Engineer: The target is a nuclear transport factor 2 family protein from Streptomycetaceae.

Target sequence: MGMDQVALEAALHDAEQRLQAAVRSGDAQALDLLLDDRVIYTGPDGSTMTKEEDLGAHRSRTLAVEVFDQQDLHVTVVDSTGITRVLAGLEGTAGGHPFKARLRYTRTWIHADGTWRVLAAHASAVPDLG

Starting antibody Fv, with each chain numbered sequentially: VH: QVQLKQSDAELVKPGASVKISCKASGYTFTDYDMHWVKQKPEQGLDWIGYIDTNNGYAKYNEKFKDKVTLTADKSSSTASMHLNSLTSEDSAVYFCKRGSITDDYWGQGTTLTVSS VL: DILMTQSHKFMSTSVGDRVSITCKASQDIGRDLAWYQQKPGRSPKVLIYSRSRRHTGVPDRFTGSGSGTDFTLTISNVQSEDLTDYFCQQYLEYPRTFGVGTKLELK

Structure prediction before any mutation:
């Protein structure tokens, strides 16, 4: 029995917010529940991370995203596929080096077993416009 | 320079409806969600909700969902908040705020007085 | 909803003092806390975000600290312009919620 479209969209909005909160706290346990085991994240430099690499970076604090500040969010749901597009300001440390960036994320989500999980994500750098 | 200019103060009777507008300039209007906040005298702030200025999706604090409707007009770069069925509890200063926590752009506030 | 509690609505101080304003969240909010200053008749102004990061242009006499549920805004060497209202806000989840504020007054 599937959820109706409105309920799926509302659930995806909530899932995106839970993902952002998990990223800000470095909560690898919460991230594990929000990421499909097959997920590949492609960063703004074209590098890739598997789920285990991403969770490992959070657990070790090799990646610490202390600020993930959503500026804009678009949500699209088609059947069991969801797309979130997020413009955000980020601040934190990566590999021991502080960073500050404005990124546009596109995340592809799959709805299965009553929950949304990220199947793919890509980030592109966006210049500050003032 | 980023500026959010809100409509003038309103004095209205109970039971009426009102629209408070927030005109944005100095940035790409559709790049940022617009948030709305209520402040009663000598009290803290209540977050009302936000609107995605690009597609019109709005998220409301449950407390306000039956009171408030948020809209955005891309052609005039204007976000608006509609309040219905006004009571004295709606008397407050209402602010629009560009959505980012890390930047700090607020409208000047619009005072709504609902006289009983 | 996450309740933000500022237990003191008013605090008295003198220019030059050190004062600490507290804020308690009803659940663990991690780093998702901001502090705002508001002068009478003005819009709020963000001072601190992400628990301890100062917004651009905020003097270093303002510091944020705390963890989990208990947060503090400390003002060292209080200036006369600091004698105004301060609010905490959580942004872990929607709805965003604020403390009722603490007014800092001259002793």
């Amino acid at each position: 029995m599937g959820m109706d479209q409105v309920a799926l969209e509302a659930a995806l909005h909530d899932a995106e917010q839970r993902l952002q909160a998990a990223v800000r706290s470095g909560d690898a346990q919460a991230l594990d529940l929000l990421l499909d085991d097959r997920v590949i994240y492609t960063g703004p430099d074209g590098s890739t991370m598997t789920k285990e690499e991403d969770l490992g970076a959070h657990r070790s604090r090799t990646l610490a995203v202390e600020v993930f500040d959503q500026q804009d969010l678009h949500v699209t749901v088609v059947d069991s596929t969801g797309i979130t597009r997020v413009l955000a300001g980020l601040e934190g440390t990566a590999g021991g080096h502080p960073f500050k960036a404005r990124l546009r994320y596109t995340r592809t989500w799959i709805h299965a077993d009553g929950t949304w999980r990220v199947l793919a994500a890509h980030a592109s750098a966006v210049p500050d416009l003032g | 320079q980023v500026q959010l200019k809100q409509s003038d103060a309103e004095l209205v009777k109970p039971g009426a409806s009102v629209k408070i507008s927030c005109k944005a300039s100095g940035y790409t209007f559709t790049d940022y969600d617009m948030h709305w906040v209520k402040q009663k005298p000598e009290q803290g702030l209540d977050w009302i909700g936000y609107i995605d200025t690009n597609n019109g999706y709005a998220k409301y604090n449950e407390k306000f969902k039956d009171k408030v409707t948020l809209t955005a007009d891309k052609s005039s770069s204007t976000a608006s908040m509609h309040l219905n069925s006004l009571t004295s509890e709606d008397s407050a200063v209402y602010f629009c705020k560009r959505g980012s926590i890390t930047d700090d752009y607020w409208g000047q506030g619009t005072t709504l007085t609902v006289s009983s | 909803d996450i309740l933000m509690t500022q237990s003191h609505k008013f605090m008295s101080t003198s220019v030059g003092d050190r004062v600490s304003i507290t804020c308690k969240a009803s659940q663990d909010i991690g780093r998702d806390l901001a502090w705002y200053q508001q002068k009478p008749g003005r819009s709020p102004k963000v001072l601190i975000y992400s628990r301890s990061r100062r917004h651009t242009g905020v003097p270093d006499r303002f510091t944020g600290s705390g963890s989990g549920t208990d947060f503090t805004l400390t003002i060292s060497n209080v200036q006369s312009e600091d004698l105004t209202d301060y609010f905490c806000q959580q942004y872990l989840e929607y709805p965003r919620t604020f403390g009722v504020g603490t007014k800092l007054e001259l002793k």

Analyst: All structures and outcomes here come from computation, and none has been measured experimentally.

Engineer: What does heavy-chain T30H do? The threonine, in CDR-H1, only grazes the target's D72.

Analyst: The variant is predicted to bind about as well as the parent, so T30 stays. Histidine also just brushes D72, probably too far out to matter.

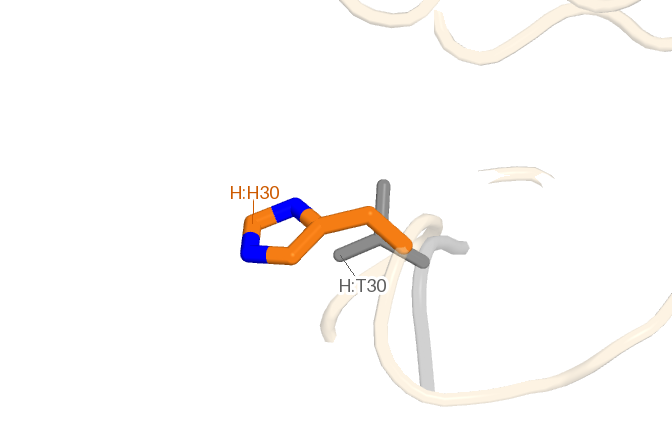
Heavy-chain T30H has no target residue near enough to draw; close-ups show old side chains in gray, new ones in orange and target residues in blue. Each close-up shows one of several predicted models, with close polar atoms joined by dashes; the discussion ignores those that don't recur across predictions.

Engineer: In CDR-H3, heavy-chain T102 packs against the target's D69 and hydrogen-bonds to it through side chain and backbone. What about T102K?

Analyst: It ties with the parent in silico and is not kept. Lysine retains the backbone bond but trades the other D69 contacts for a salt bridge to the target's E91, apparently an even exchange.

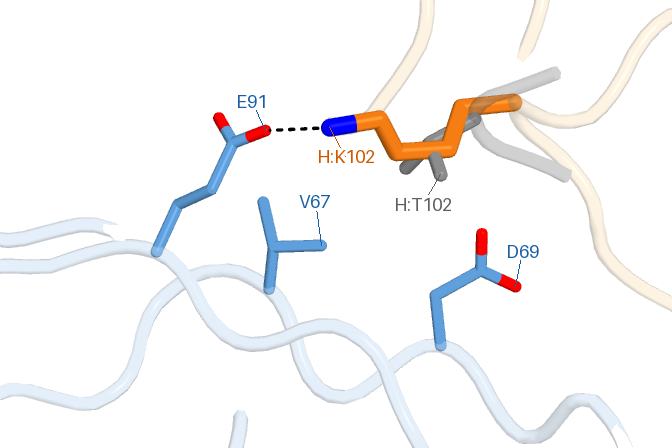
Heavy-chain T102K is shown with target residues V67, D69 and E91.

Engineer: Heavy-chain Y32, in CDR-H1, rests on the target's Q71. How does Y32W fare?

Analyst: Predicted binding is essentially unchanged, and tyrosine remains. Tryptophan rests on Q71 too, suggesting that either aromatic ring serves.

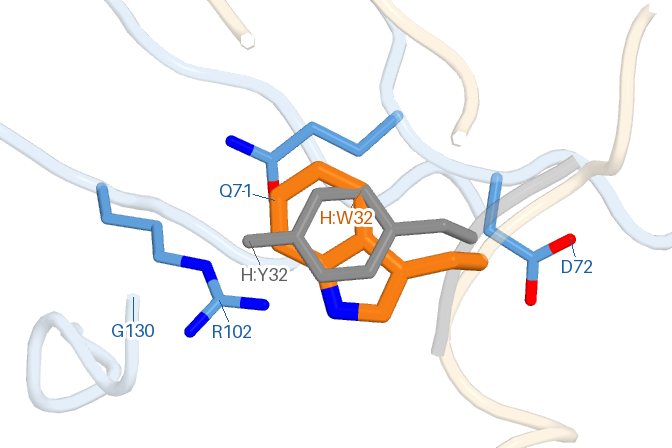
Heavy-chain Y32W is shown with target residues Q71, D72 and R102.

Engineer: Light-chain R53, in CDR-L2, forms salt bridges with the target's E66 and E91 and packs against V67. What happens with R53V?

Analyst: That variant is predicted to bind more weakly, so arginine stays. Valine hardly reaches E91, and the salt bridges and packing are gone. This acidic patch seems to suit a long, positive side chain.

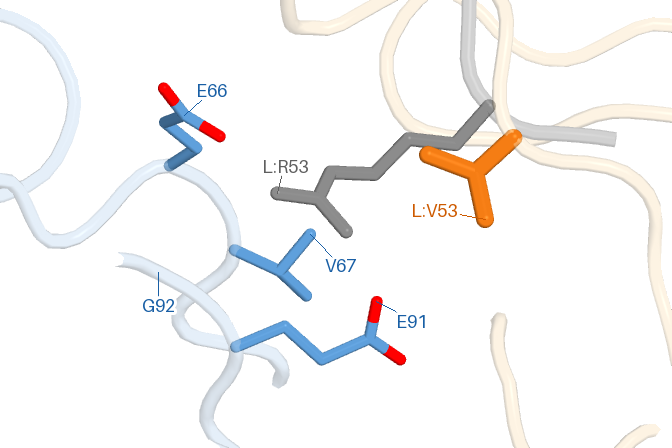
Light-chain R53V is shown with target residues E66, V67 and E91.

Engineer: Heavy-chain N55, in CDR-H2, makes only glancing contact with the target's H74. And N55Y?

Analyst: It outperforms the parent in silico and becomes the new parent. Tyrosine packs against H74, and that broad ring contact likely outweighs a hydrogen bond lost between heavy-chain D33 and the target's Q70.

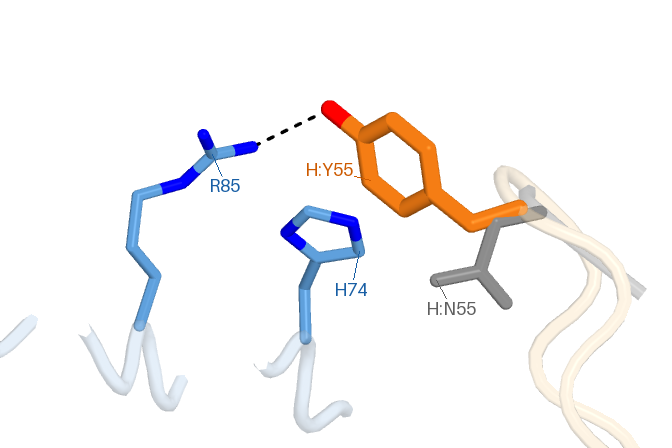
Heavy-chain N55Y is shown with target residues H74 and R85.

Engineer: With heavy-chain Y55 now lying against the target's H74, what does Y55L do?

Analyst: By the model, it is less likely to bind, and we keep tyrosine. Leucine packs against the target's V75 instead, while heavy-chain D31 loses contact with the target's L87. Since tyrosine beats both asparagine and leucine, its ring may matter more than hydrophobicity alone.

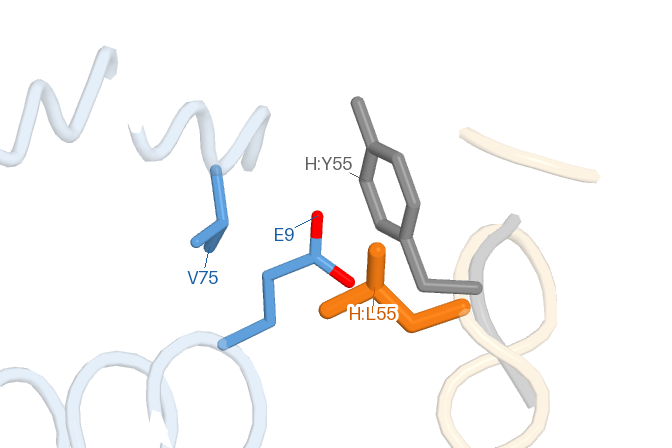
Heavy-chain Y55L is shown with target residues E9 and V75, the old binder laid onto the new pose.

Engineer: In this parent, light-chain Y91 of CDR-L3 just skims the target's R24. How about Y91K?

Analyst: The variant underperforms in silico and is dropped. Lysine also only skims R24, and heavy-chain I101 gains packing against the target's D69, so the contacts don't explain the decline. A positive charge near arginine may be unfavorable.

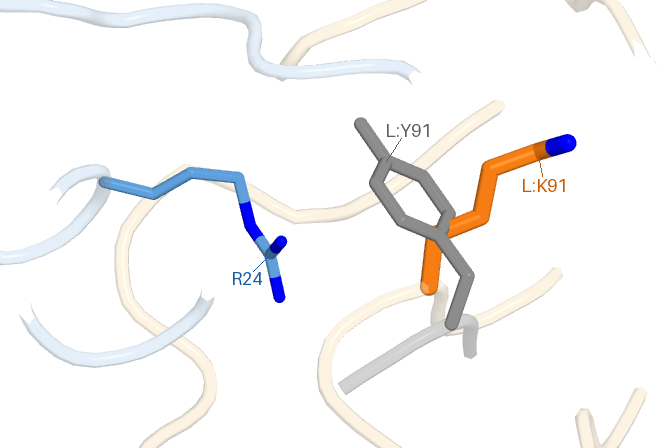
Light-chain Y91K is shown with target residue R24.

Engineer: Light-chain S50, in CDR-L2, hydrogen-bonds to the backbone of the target's E66. What comes of S50N?

Analyst: The model finds little difference, so the parent stands. Asparagine packs against the target's V67 in place of that bond, and light-chain R31 stops packing against E66. The gain and losses seem to balance.

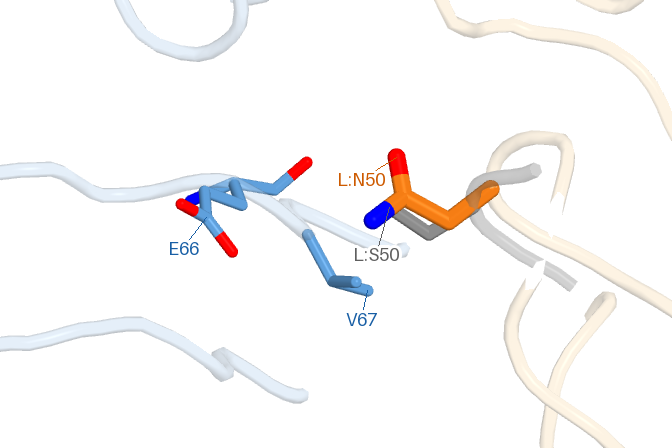
Light-chain S50N is shown with target residues E66 and V67.

Engineer: Light-chain D32, in CDR-L1, packs against the target's R24 and forms a salt bridge with it. What about D32W?

Analyst: It is far less likely to bind, by the model, and aspartate stays. The complex cannot be placed reliably, so there are no new contacts to trust. Removing the charge partner of R24 while adding a bulky ring is a plausible cause.

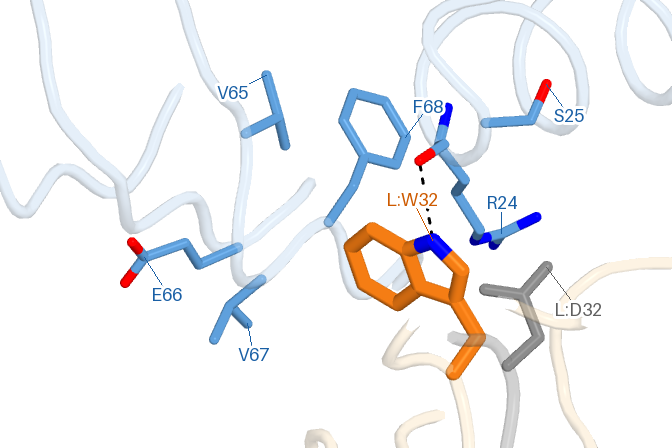
Light-chain D32W is shown with target residues R24, V65, E66 and F68.

Engineer: Heavy-chain D52, in CDR-H2, sits close to the target's D72, another negative charge. How does D52L do?

Analyst: This variant is predicted to bind more tightly and takes over as the parent. Leucine packs against the target's L73. Heavy-chain N54 gains a hydrogen bond to the L73 backbone and packing against H74, and heavy-chain D33 recovers its bond to Q70. Replacing repulsion with a hydrophobic contact probably lets the loop settle against this strand.

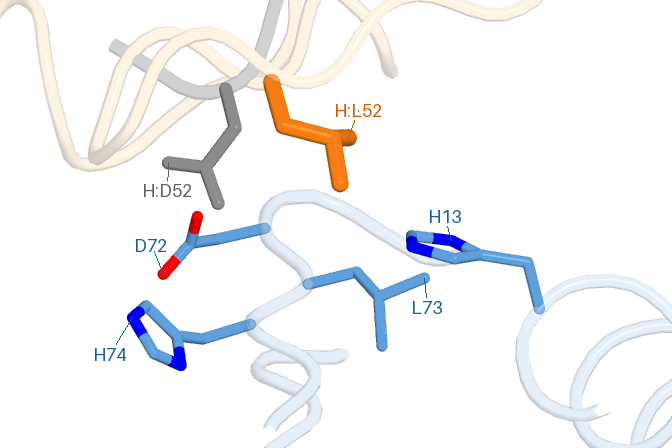
Heavy-chain D52L is shown with target residues H13, D72, L73 and H74.

Engineer: Heavy-chain S100, in CDR-H3, hydrogen-bonds to the target's D69. What does S100A change?

Analyst: In silico it performs about level with the parent, and serine remains. The hydroxyl bond goes, but alanine's backbone bonds to that of the target's Q70, and the heavy-chain D31 backbone bonds to the target's Q71. Those may compensate.

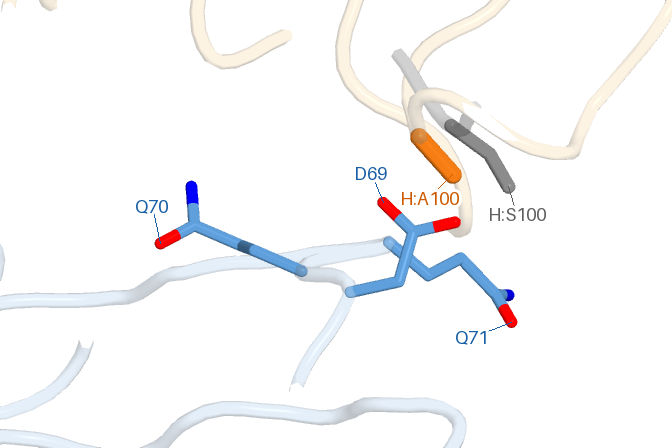
Heavy-chain S100A is shown with target residues D69, Q70 and Q71.

Engineer: Back at light-chain D32, still paired with the target's R24, what happens with D32Y?

Analyst: Much weaker binding is predicted, so it is set aside. As with tryptophan, the model settles on no dependable arrangement. Both rings remove the charge and add bulk, so these variants cannot tell us which matters more.

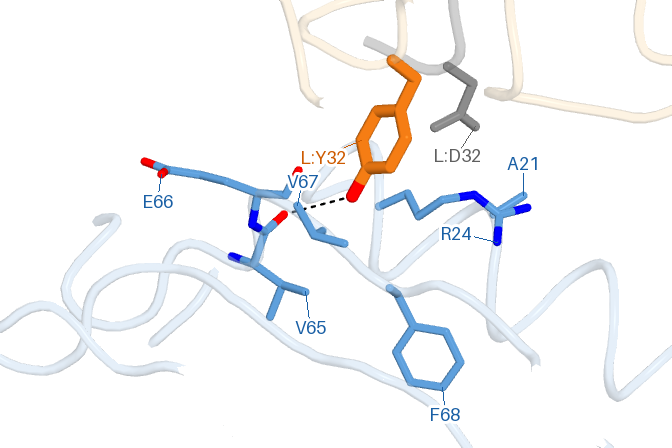
Light-chain D32Y is shown with target residues A21, R24, E66 and F68.

Engineer: Heavy-chain L52 packs against the target's L73. How does L52N compare?

Analyst: It underperforms the parent in silico, and leucine stays. Asparagine hydrogen-bonds to the target's D72 and the L73 backbone, but heavy-chain N54 loses its own L73 bond and its H74 packing. Leucine beats both aspartate and neutral asparagine, so nonpolar packing likely contributes beyond simply removing a charge.

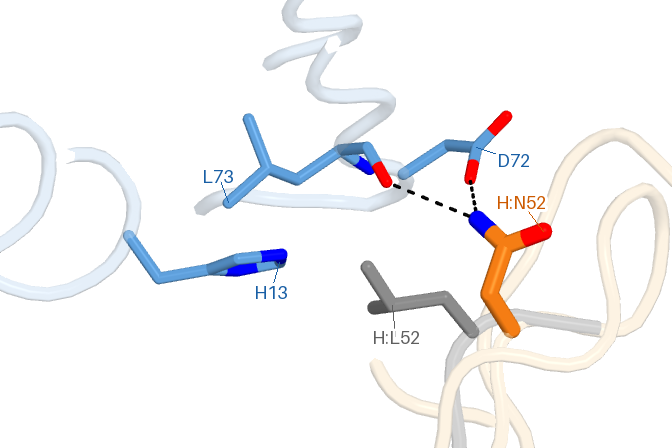
Heavy-chain L52N is shown with target residues H13, D72 and L73.

Engineer: Heavy-chain Y57, in CDR-H2, leans on H13 in a target helix. And Y57E?

Analyst: The model makes it far less likely to bind, so tyrosine is retained. Glutamate gives up that packing and lands near the target's negative E9. Hydrogen bonds from heavy-chain N54 to the target's L73 backbone and from heavy-chain Y55 to H13 also disappear. Repulsion and the missing ring probably unsettle the loop together.

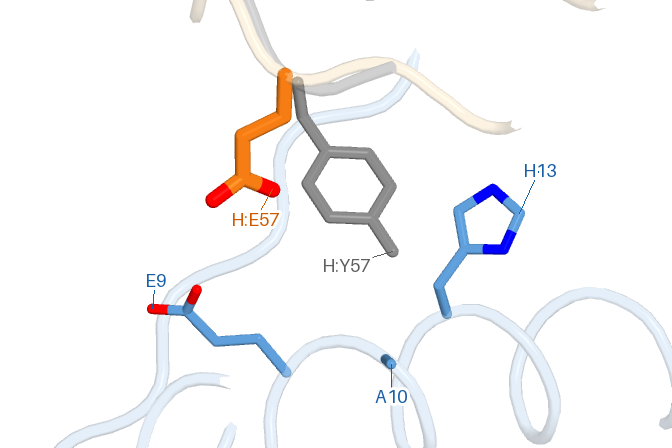
Heavy-chain Y57E is shown with target residues E9, A10 and H13.

Engineer: Which design is best overall?

Analyst: The one carrying heavy-chain N55Y and D52L. It far outperforms the starting antibody in silico, with a confidently predicted interface.

Final sequence: VH: QVQLKQSDAELVKPGASVKISCKASGYTFTDYDMHWVKQKPEQGLDWIGYILTNYGYAKYNEKFKDKVTLTADKSSSTASMHLNSLTSEDSAVYFCKRGSITDDYWGQGTTLTVSS VL: DILMTQSHKFMSTSVGDRVSITCKASQDIGRDLAWYQQKPGRSPKVLIYSRSRRHTGVPDRFTGSGSGTDFTLTISNVQSEDLTDYFCQQYLEYPRTFGVGTKLELK

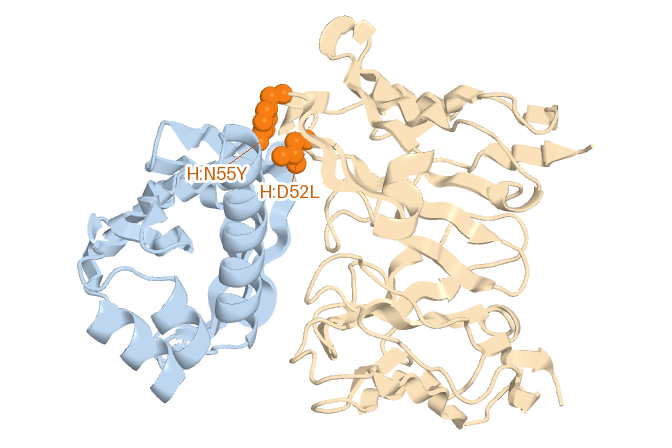
The final complex has the target in pale blue, the binder in pale orange and the side chains that differ from the start as orange spheres.

Engineer: So what does this target want from a binder?

Analyst: The predictions favor hydrophobic and aromatic heavy-chain side chains around the target's H13, L73 and H74: leucine at 52 and tyrosines at 55 and 57. In the final model, heavy-chain Y55 also hydrogen-bonds to the target's H13 and V75 backbone. On the light chain they favor complementary charges, with D32 facing the target's R24 and R53 facing its E66 and E91.

CDR-H3 hydrogen-bonds to the target's D69, though the mutations tried at heavy-chain 100 and 102 make little predicted difference, as do those at heavy-chain 30 and 32 and light-chain 50. Heavy-chain K59 pairs with the target's D14, but no variant tests it.

The predictions argue against acidic residues at heavy-chain 52 and 57, near the target's D72 and E9, and against asparagine or leucine at heavy-chain 55 and asparagine at 52. On the light chain, they disfavor bulky rings at 32, valine at 53 and lysine at 91.